# Design review: a helical minibinder for a Bacillota mRNA interferase

The starting design was a 63-residue minibinder that laid two helices against an mRNA interferase from Bacillota.

Starting design: ELRKLAYAYLQLLNETIRRRPARDAQGGEPKTPEAMTPEEEARSLKEIAEMRKELQERLKKDQ

Target: MRRGEVYFVDFGKDKTTHKQCGIRPAVIVSNNRGNGHGPTVTVVPLTGNIHKRPEMPTHVQIPLSSCIGLKRPSMALAEQVDTVDKIKEKDKIGEIHDNLLMEQITVALQIQIGVFEEYN

Structure prediction before any mutation:
Amino acid sequence: MRRGEVYFVDFGKDKTTHKQCGIRPAVIVSNNRGNGHGPTVTVVPLTGNIHKRPEMPTHVQIPLSSCIGLKRPSMALAEQVDTVDKIKEKDKIGEIHDNLLMEQITVALQIQIGVFEEYN
Amino acid sequence: ELRKLAYAYLQLLNETIRRRPARDAQGGEPKTPEAMTPEEEARSLKEIAEMRKELQERLKKDQ
């Protein structure tokens, strides 16, 4: 598993409506040193609902032209970044091969975790 | 100030990605009539590099 790869991930069946649940596509965002050595990876889930609050700085549009293997335009939800066991990952379905898009996801994650001081 | 720079950088990245000619393995064609020329892409990539550097430098100053 490497950063930028997209897998179906089983997020579980939790009834809370605030997070992604079930089997959803997700992009690996954790560094490759950790990806090769630990039991977990860090992922950002993707949604097909690309029009839900698309202006949020933690929402990143993923055009089909930027990702091998996705069947429709998707939106990454950096605010729902999660750590998952590698065994919860299903089949690899694609890869983001656009370095600018991966950078956009990285900055969205920095915004989510408060790197820019104006958040607090 | 720093947050505004980060948002501007995100907007520049997003716009550049949307306007780039598509090269995916699925054989997709650019659907937008306003796809970037090679010269426009070079300018966008230079501007991206400059804003990335400025953002990183301001983050270091705030530490």
């Amino acid at each position: 598993m490497r950063r930028g790869e997209v897998y179906f991930v089983d997020f579980g069946k939790d009834k809370t409506t605030h997070k992604q649940c079930g089997i959803r596509p997700a992009v690996i965002v954790s560094n490759n040193r950790g990806n090769g050595h630990g039991p977990t990876v860090t992922v950002v889930p993707l949604t097909g609902n690309i029009h839900k609050r698309p202006e949020m700085p933690t929402h990143v549009q993923i055009p089909l032209s930027s990702c091998i293997g996705l069947k429709r335009p998707s939106m990454a939800l950096a605010e729902q970044v999660d750590t998952v066991d590698k065994i919860k990952e299903k089949d690899k379905i694609g890869e983001i091969h656009d370095n600018l898009l991966m950078e956009q996801i990285t900055v969205a994650l920095q915004i989510q975790i408060g790197v820019f001081e104006e958040y607090n | 100030e720093l947050r505004k720079l980060a948002y501007a950088y995100l907007q520049l990245l997003n716009e550049t990605i949307r306007r780039r000619p598509a090269r995916d393995a699925q054989g997709g064609e650019p659907k937008t009539p306003e796809a970037m020329t090679p010269e426009e892409e070079a300018r966008s990539l230079k501007e991206i590099a400059e804003m990335r550097k400025e953002l990183q430098e301001r983050l270091k100053k705030d530490q």

The binder's first helix supplied most of the interface. Its Tyr9, Leu10, Leu13 and Ile17 followed the target helix that carries Leu100 through Ile111, while its Leu2 and Ala6 met the target's loop residue Phe116. The second helix added contacts to the target's Leu100, Val115 and Phe116. Binder Arg20 and Arg52 formed salt bridges with target Asp98 and Glu103, respectively.

Nothing was measured: all structures and effects on binding are computed predictions. Each step altered the best design so far, called the incumbent, and was judged against it.

## 1. Ala6Val + Gln26Ser

This pair was predicted to be damaging and was dropped. In the first helix, Ala6 had rested against the target's Phe116, while Gln26 had no lasting contact with the target. The variant could not be placed reliably. A branched valine may crowd the site and suits a helix less well than alanine, but its effect was not isolated.

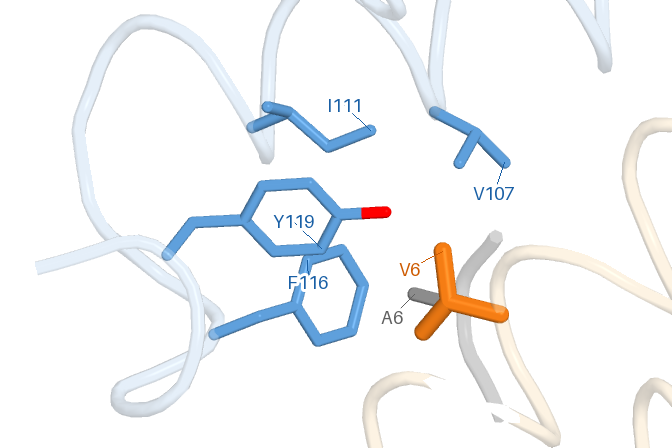
Ala6Val near target Val107, Ile111, Phe116 and Tyr119, with the old side chain gray, the new one orange and target residues blue. Only one of the repeated predictions is pictured each time, with dashes for its possible hydrogen bonds; the text goes by what most predictions agree on, which may be fewer bonds.

## 2. Leu10Glu

With Leu10Glu, the design was predicted to bind far worse. Leucine had sat at the center of the interface, among the target's Pro57, Gln104, Val107 and Ile111, and no convincing complex emerged with glutamate. Burying a charge in this mostly nonpolar patch would probably strip it of water with little in return.

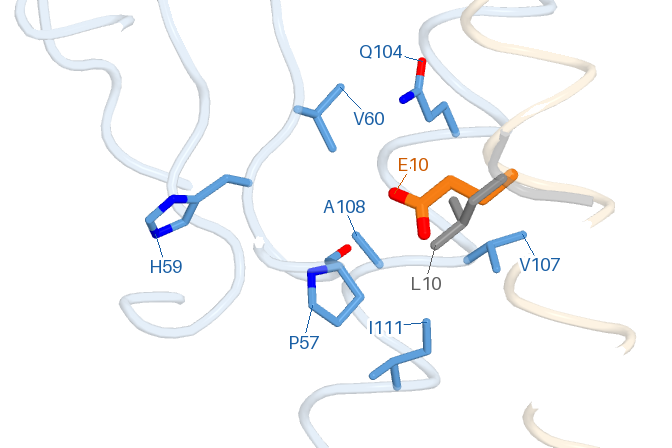
Leu10Glu overlaid on the earlier pose, among target Pro57, Gln104, Val107 and Ile111.

## 3. Leu13Ser

Leu13Ser was expected to hurt badly, so the starting design remained the incumbent. One turn further along the first helix, this leucine had covered the target's Leu100, Glu103 and Gln104. The variant's placement was uncertain, plausibly because serine is too short and polar to cover that surface and is also a poorer helix former.

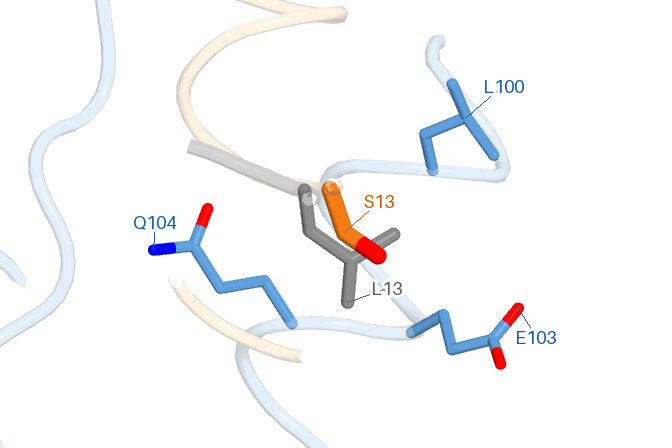
Leu13Ser superimposed on the earlier pose, beside target Leu100, Glu103 and Gln104.

## 4. Asp62Arg

Asp62Arg was predicted to be advantageous, and the variant became the incumbent. In the loop at the binder's C-terminus, aspartate had made no consistent contact. Arginine hydrogen-bonded to the target's backbone at Val115 and Glu117, although binder Leu13 lost touch with target Leu100. The gain likely came from a longer side chain that, unlike aspartate, can donate hydrogen bonds to backbone carbonyls.

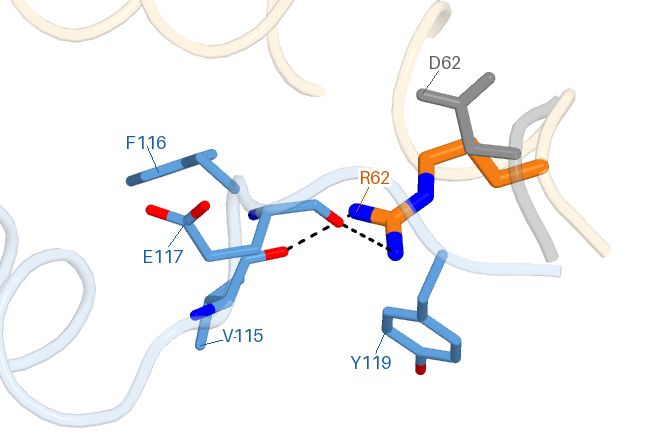
Asp62Arg with target Val115, Phe116, Glu117 and Tyr119.

## 5. Tyr7Trp + Arg52Tyr

The double variant was predicted to bind worse and was set aside. In the first helix, Tyr7 had touched the target's Pro57 and Ile111, whereas tryptophan kept only Pro57. In the second, the salt bridge from Arg52 to target Glu103 gave way to a glancing contact from an uncharged tyrosine. Either loss could account for the result.

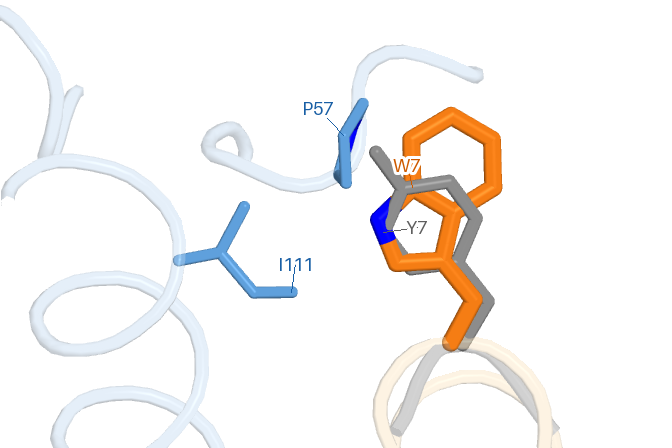
Tyr7Trp next to target Pro57 and Ile111.

## 6. Leu13Pro

Leu13Pro was predicted to be severely damaging. The incumbent's leucine lay against the target's Glu103 and Gln104, and the variant had no dependable bound arrangement. Proline lacks the backbone hydrogen that a helix needs and may have distorted the main binding helix. Like serine, it also gave up leucine's reach.

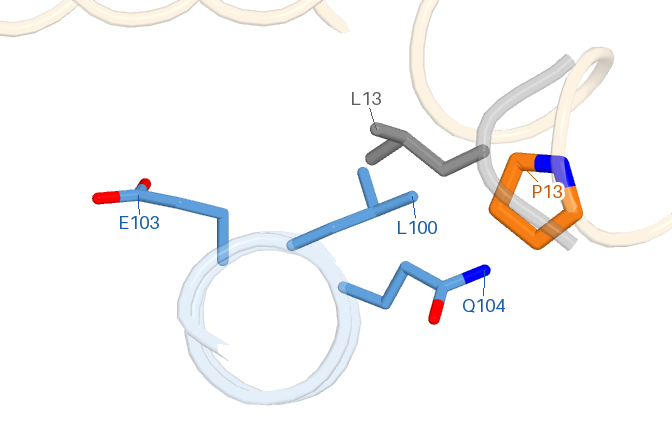
Leu13Pro facing target Leu100, Glu103 and Gln104.

## 7. Leu10Phe

Leu10Phe was expected to help and was carried forward with Arg62. The ring kept leucine's contacts with the target's Pro57 and Gln104 and, in this model, exchanged Val107 and Ile111 for Val60 on a target strand. Binder Asn14 also gained a hydrogen bond to target Gln104. Taken with the glutamate result, this suggested a nonpolar hollow with room for more than leucine.

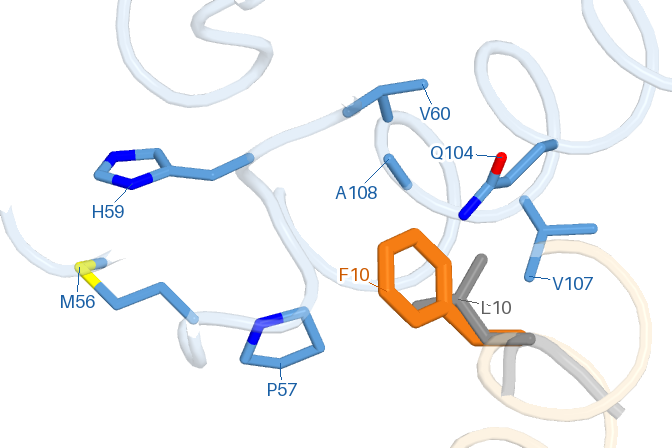
Leu10Phe amid target Pro57, Val60, Gln104, Val107 and Ala108.

## 8. Arg20Asn

The Arg20Asn variant was predicted to bind much worse. Late in the first helix, arginine had paired with the target's Asp98 and leaned on its Leu100. Asparagine is neutral and much shorter, so it probably could do neither, though the modelled complex was too uncertain to show this.

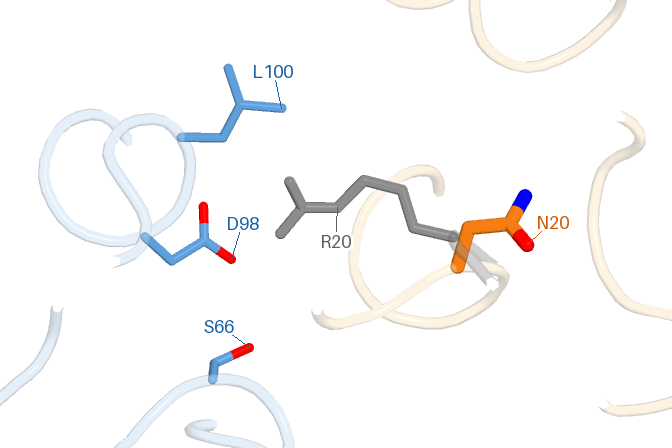
Arg20Asn laid over the earlier pose, near target Ser66, Asp98 and Leu100.

## 9. Tyr7Lys + Arg20His

Together these substitutions were expected to hurt greatly. They removed the binder ring that met the target's Pro57 and Ile111, along with the arginine that paired with its Asp98, and left no credible binding mode. Lysine brings charge to a nonpolar spot, while histidine is short and mostly neutral. The blame could not be divided between them.

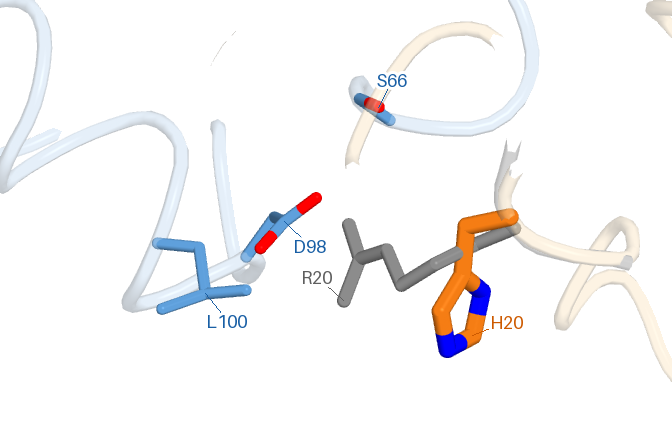
Arg20His overlaid on the earlier pose, with target Ser66, Asp98 and Leu100.

## 10. Ile48Trp

Ile48Trp was predicted to be highly damaging. From the second helix, isoleucine had touched the target's Leu100, as did binder Ile17 and Leu45. With tryptophan, the binder's position was unresolved. The large ring may not have fitted this shared site, or may have disturbed the packing between the binder's helices.

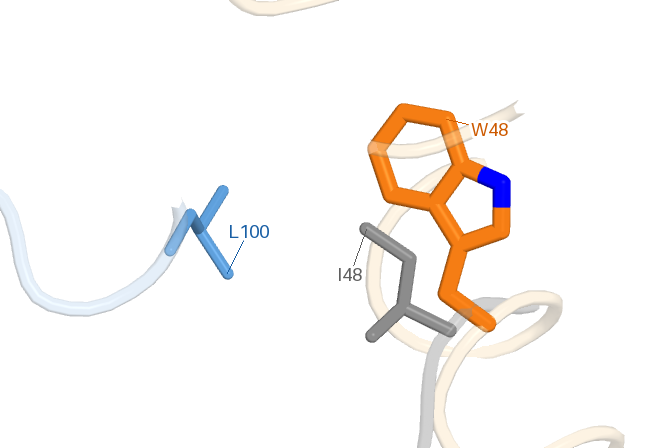
Ile48Trp superimposed on the earlier pose, beside target Leu100.

## 11. Phe10Leu + Asn14Lys

This combination was predicted to be tolerated, with binding about unchanged, and the incumbent stayed. Leucine touched the target's Pro57, Gln104 and Val107 but not Val60. Lysine gave up asparagine's hydrogen bond and only grazed target Pro54 and Gln104, while binder Ile17 lost target Pro63. Since phenylalanine had outperformed leucine earlier, lysine may have offset the reversal, but the contacts did not show how.

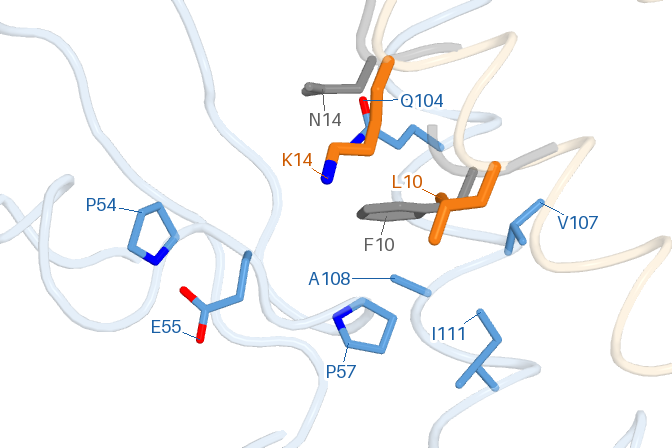
Phe10Leu + Asn14Lys with target Pro54, Pro57, Gln104 and Val107.

## 12. Leu2Phe

Far worse binding was predicted for Leu2Phe. At the start of the first helix, leucine had lain against the target's Phe116, and the variant found no well-defined position. Two aromatic rings can pack well, so the result was not obvious from that contact. The rigid ring perhaps had the wrong shape for the space.

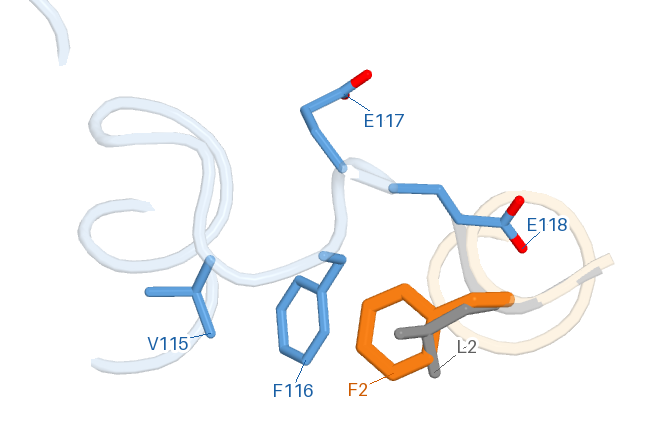
Leu2Phe laid over the earlier pose, near target Val115, Phe116 and Glu117.

## 13. Ala6Lys

Ala6Lys was expected to hurt severely. It put a long, charged side chain where the binder had presented only a methyl group to target Phe116, and no trustworthy complex resulted. The first helix probably passes too close to the target here to allow much bulk, a reading consistent with the valine-containing pair in step 1.

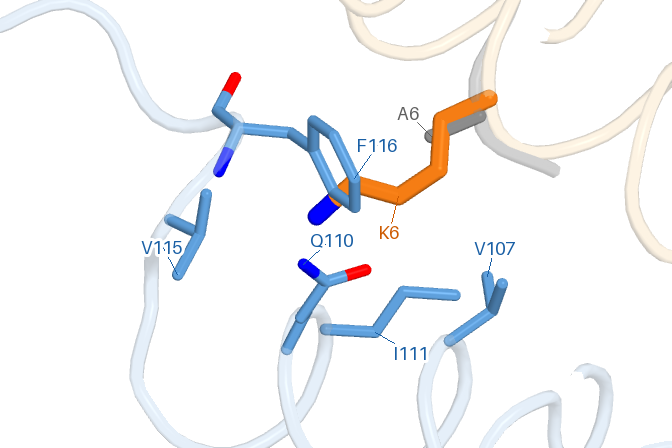
Ala6Lys overlaid on the earlier pose, among target Val107, Gln110, Ile111 and Phe116.

## 14. Asn14Lys + Pro21Ala

The design with both substitutions was predicted to bind better and became the incumbent. Lys14 traded asparagine's hydrogen bond with target Gln104 for one to the backbone of target Pro54. Ala21 met target Pro63, where proline had made no stable contact, and binder Asp24 reached target Ser65. Lysine's length and a more regular first helix without proline could both have contributed, but neither substitution was tried alone.

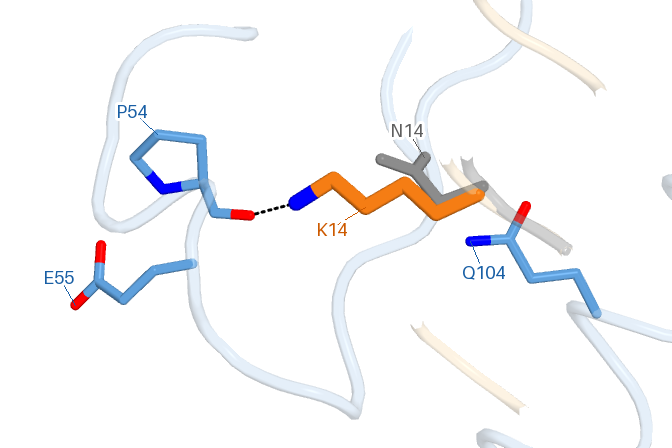
Asn14Lys beside target Pro54, Glu55 and Gln104.

## 15. Tyr9His

Tyr9His was predicted to be strongly damaging. This first-helix tyrosine had done two jobs, lying across the target's Glu103 and Val107 and hydrogen-bonding to Glu103. The variant could not be positioned with confidence. Histidine can form hydrogen bonds too, but its smaller ring probably could not match tyrosine's reach and coverage.

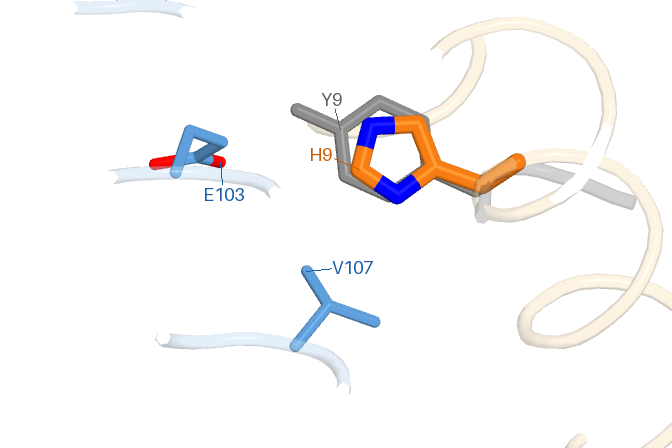
Tyr9His superimposed on the earlier pose, facing target Glu103 and Val107.

## 16. Ile48Ala + Leu59Phe

Much worse binding was predicted for this second-helix pair. Ile48 had contacted the target's Leu100, and Leu59 its Val115 and Phe116, but the variant gave no reliable interface to compare. Alanine may have left a gap at one site, or phenylalanine crowded the other, and the step did not separate these effects.

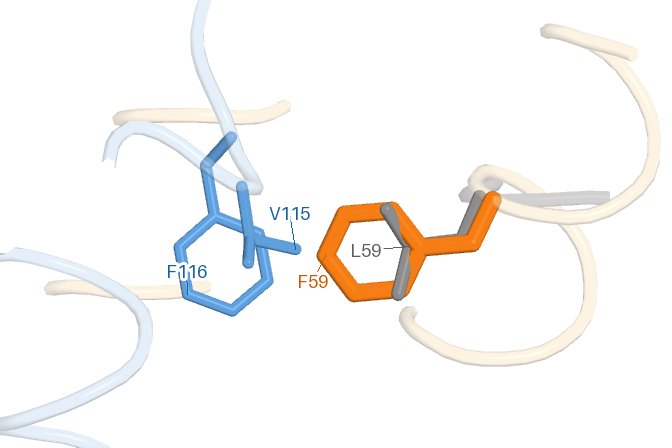
Leu59Phe laid over the earlier pose, next to target Val115 and Phe116.

## 17. Tyr9Lys

Tyr9Lys was expected to hurt substantially. Lysine could in principle pair with the target's Glu103, tyrosine's hydrogen-bond partner, yet no clear bound arrangement emerged. Alongside the histidine result, this suggested that a polar partner is not enough and that tyrosine's broad contact with target Glu103 and Val107 also matters.

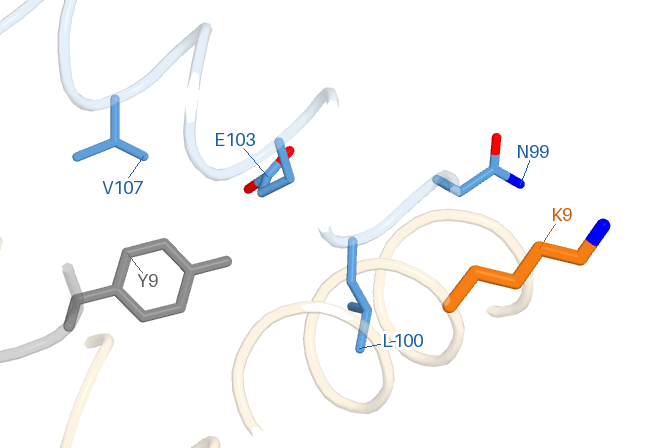
Tyr9Lys overlaid on the earlier pose, with target Leu100, Glu103 and Val107.

## 18. Tyr7Phe

Tyr7Phe was predicted to be tolerated, making no real difference, and tyrosine was retained. Phenylalanine preserved the contacts with the target's Pro57 and Ile111. This first-helix position therefore seemed to work through its ring, with little contribution from the hydroxyl.

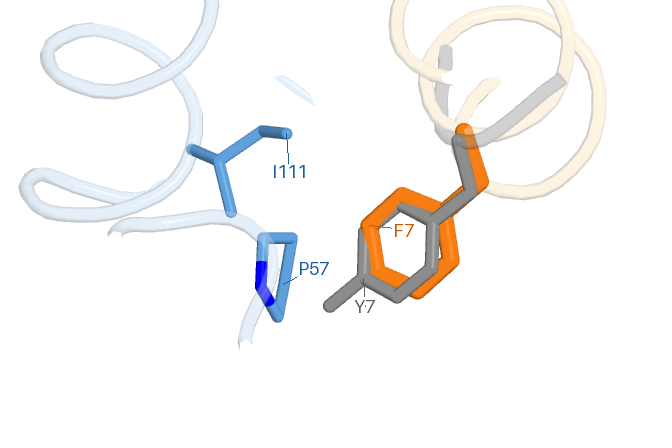
Tyr7Phe against target Pro57 and Ile111.

## 19. Arg20Asn

Repeated on the incumbent carrying Lys14 and Ala21, Arg20Asn was again predicted to bind far worse. The arginine's only contact by then was its salt bridge to target Asp98, and asparagine once more left the complex poorly defined. This pointed to the charge pair as the likely reason the position mattered.

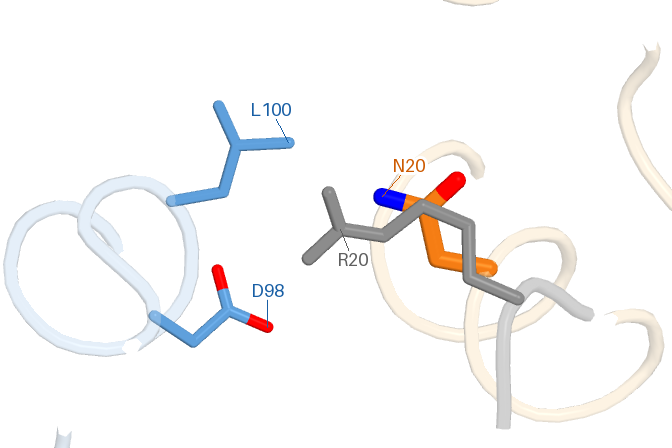
Arg20Asn near target Asp98 and Leu100.

## The resulting design

The best design came from step 14 and carried Leu10Phe + Asn14Lys + Pro21Ala + Asp62Arg. It was predicted to bind far better than the start, with a confidently modelled interface.

Final design: ELRKLAYAYFQLLKETIRRRAARDAQGGEPKTPEAMTPEEEARSLKEIAEMRKELQERLKKRQ

In the final model, binder Phe10 touched the target's Val107, Ala108 and Ile111 as well as Pro57, Val60 and Gln104, so the exchange seen in step 7 did not persist. Binder Arg3 also formed a salt bridge with target Glu117.

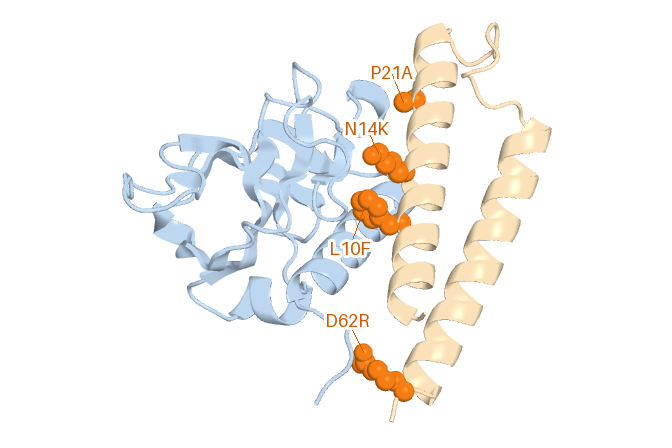
The whole final complex, with the target pale blue, the binder pale orange and side chains that differ from the start as orange spheres.

## What this target wants from a binder

The predictions favored a first helix with a largely nonpolar center: phenylalanine at binder position 10, leucine at 13 and tyrosine at 9, where it hydrogen-bonded to target Glu103. Either tyrosine or phenylalanine served at position 7. Near target Phe116, they preferred the binder's small Ala6 and aliphatic Leu2, and near target Leu100, isoleucine over tryptophan at 48. Binder Ile17, Leu45 and Leu55 also lined the interface but were never varied, while Arg52 and Leu59 changed only in pairs.

At the edges, the predictions favored long, positively charged binder side chains: Arg20 for target Asp98, Arg62 for the target backbone at Val115 and Glu117, and Lys14, accompanied by Ala21, for the backbone of target Pro54.

They argued against glutamate at binder position 10, lysine at 6 or 9, histidine at 9, serine or proline at 13, and losing the arginine at 20. Added aromatic bulk was expected to help at position 10 but to hurt badly at 2 and 48, so a nonpolar contact alone was a poor guide to where a larger side chain would fit.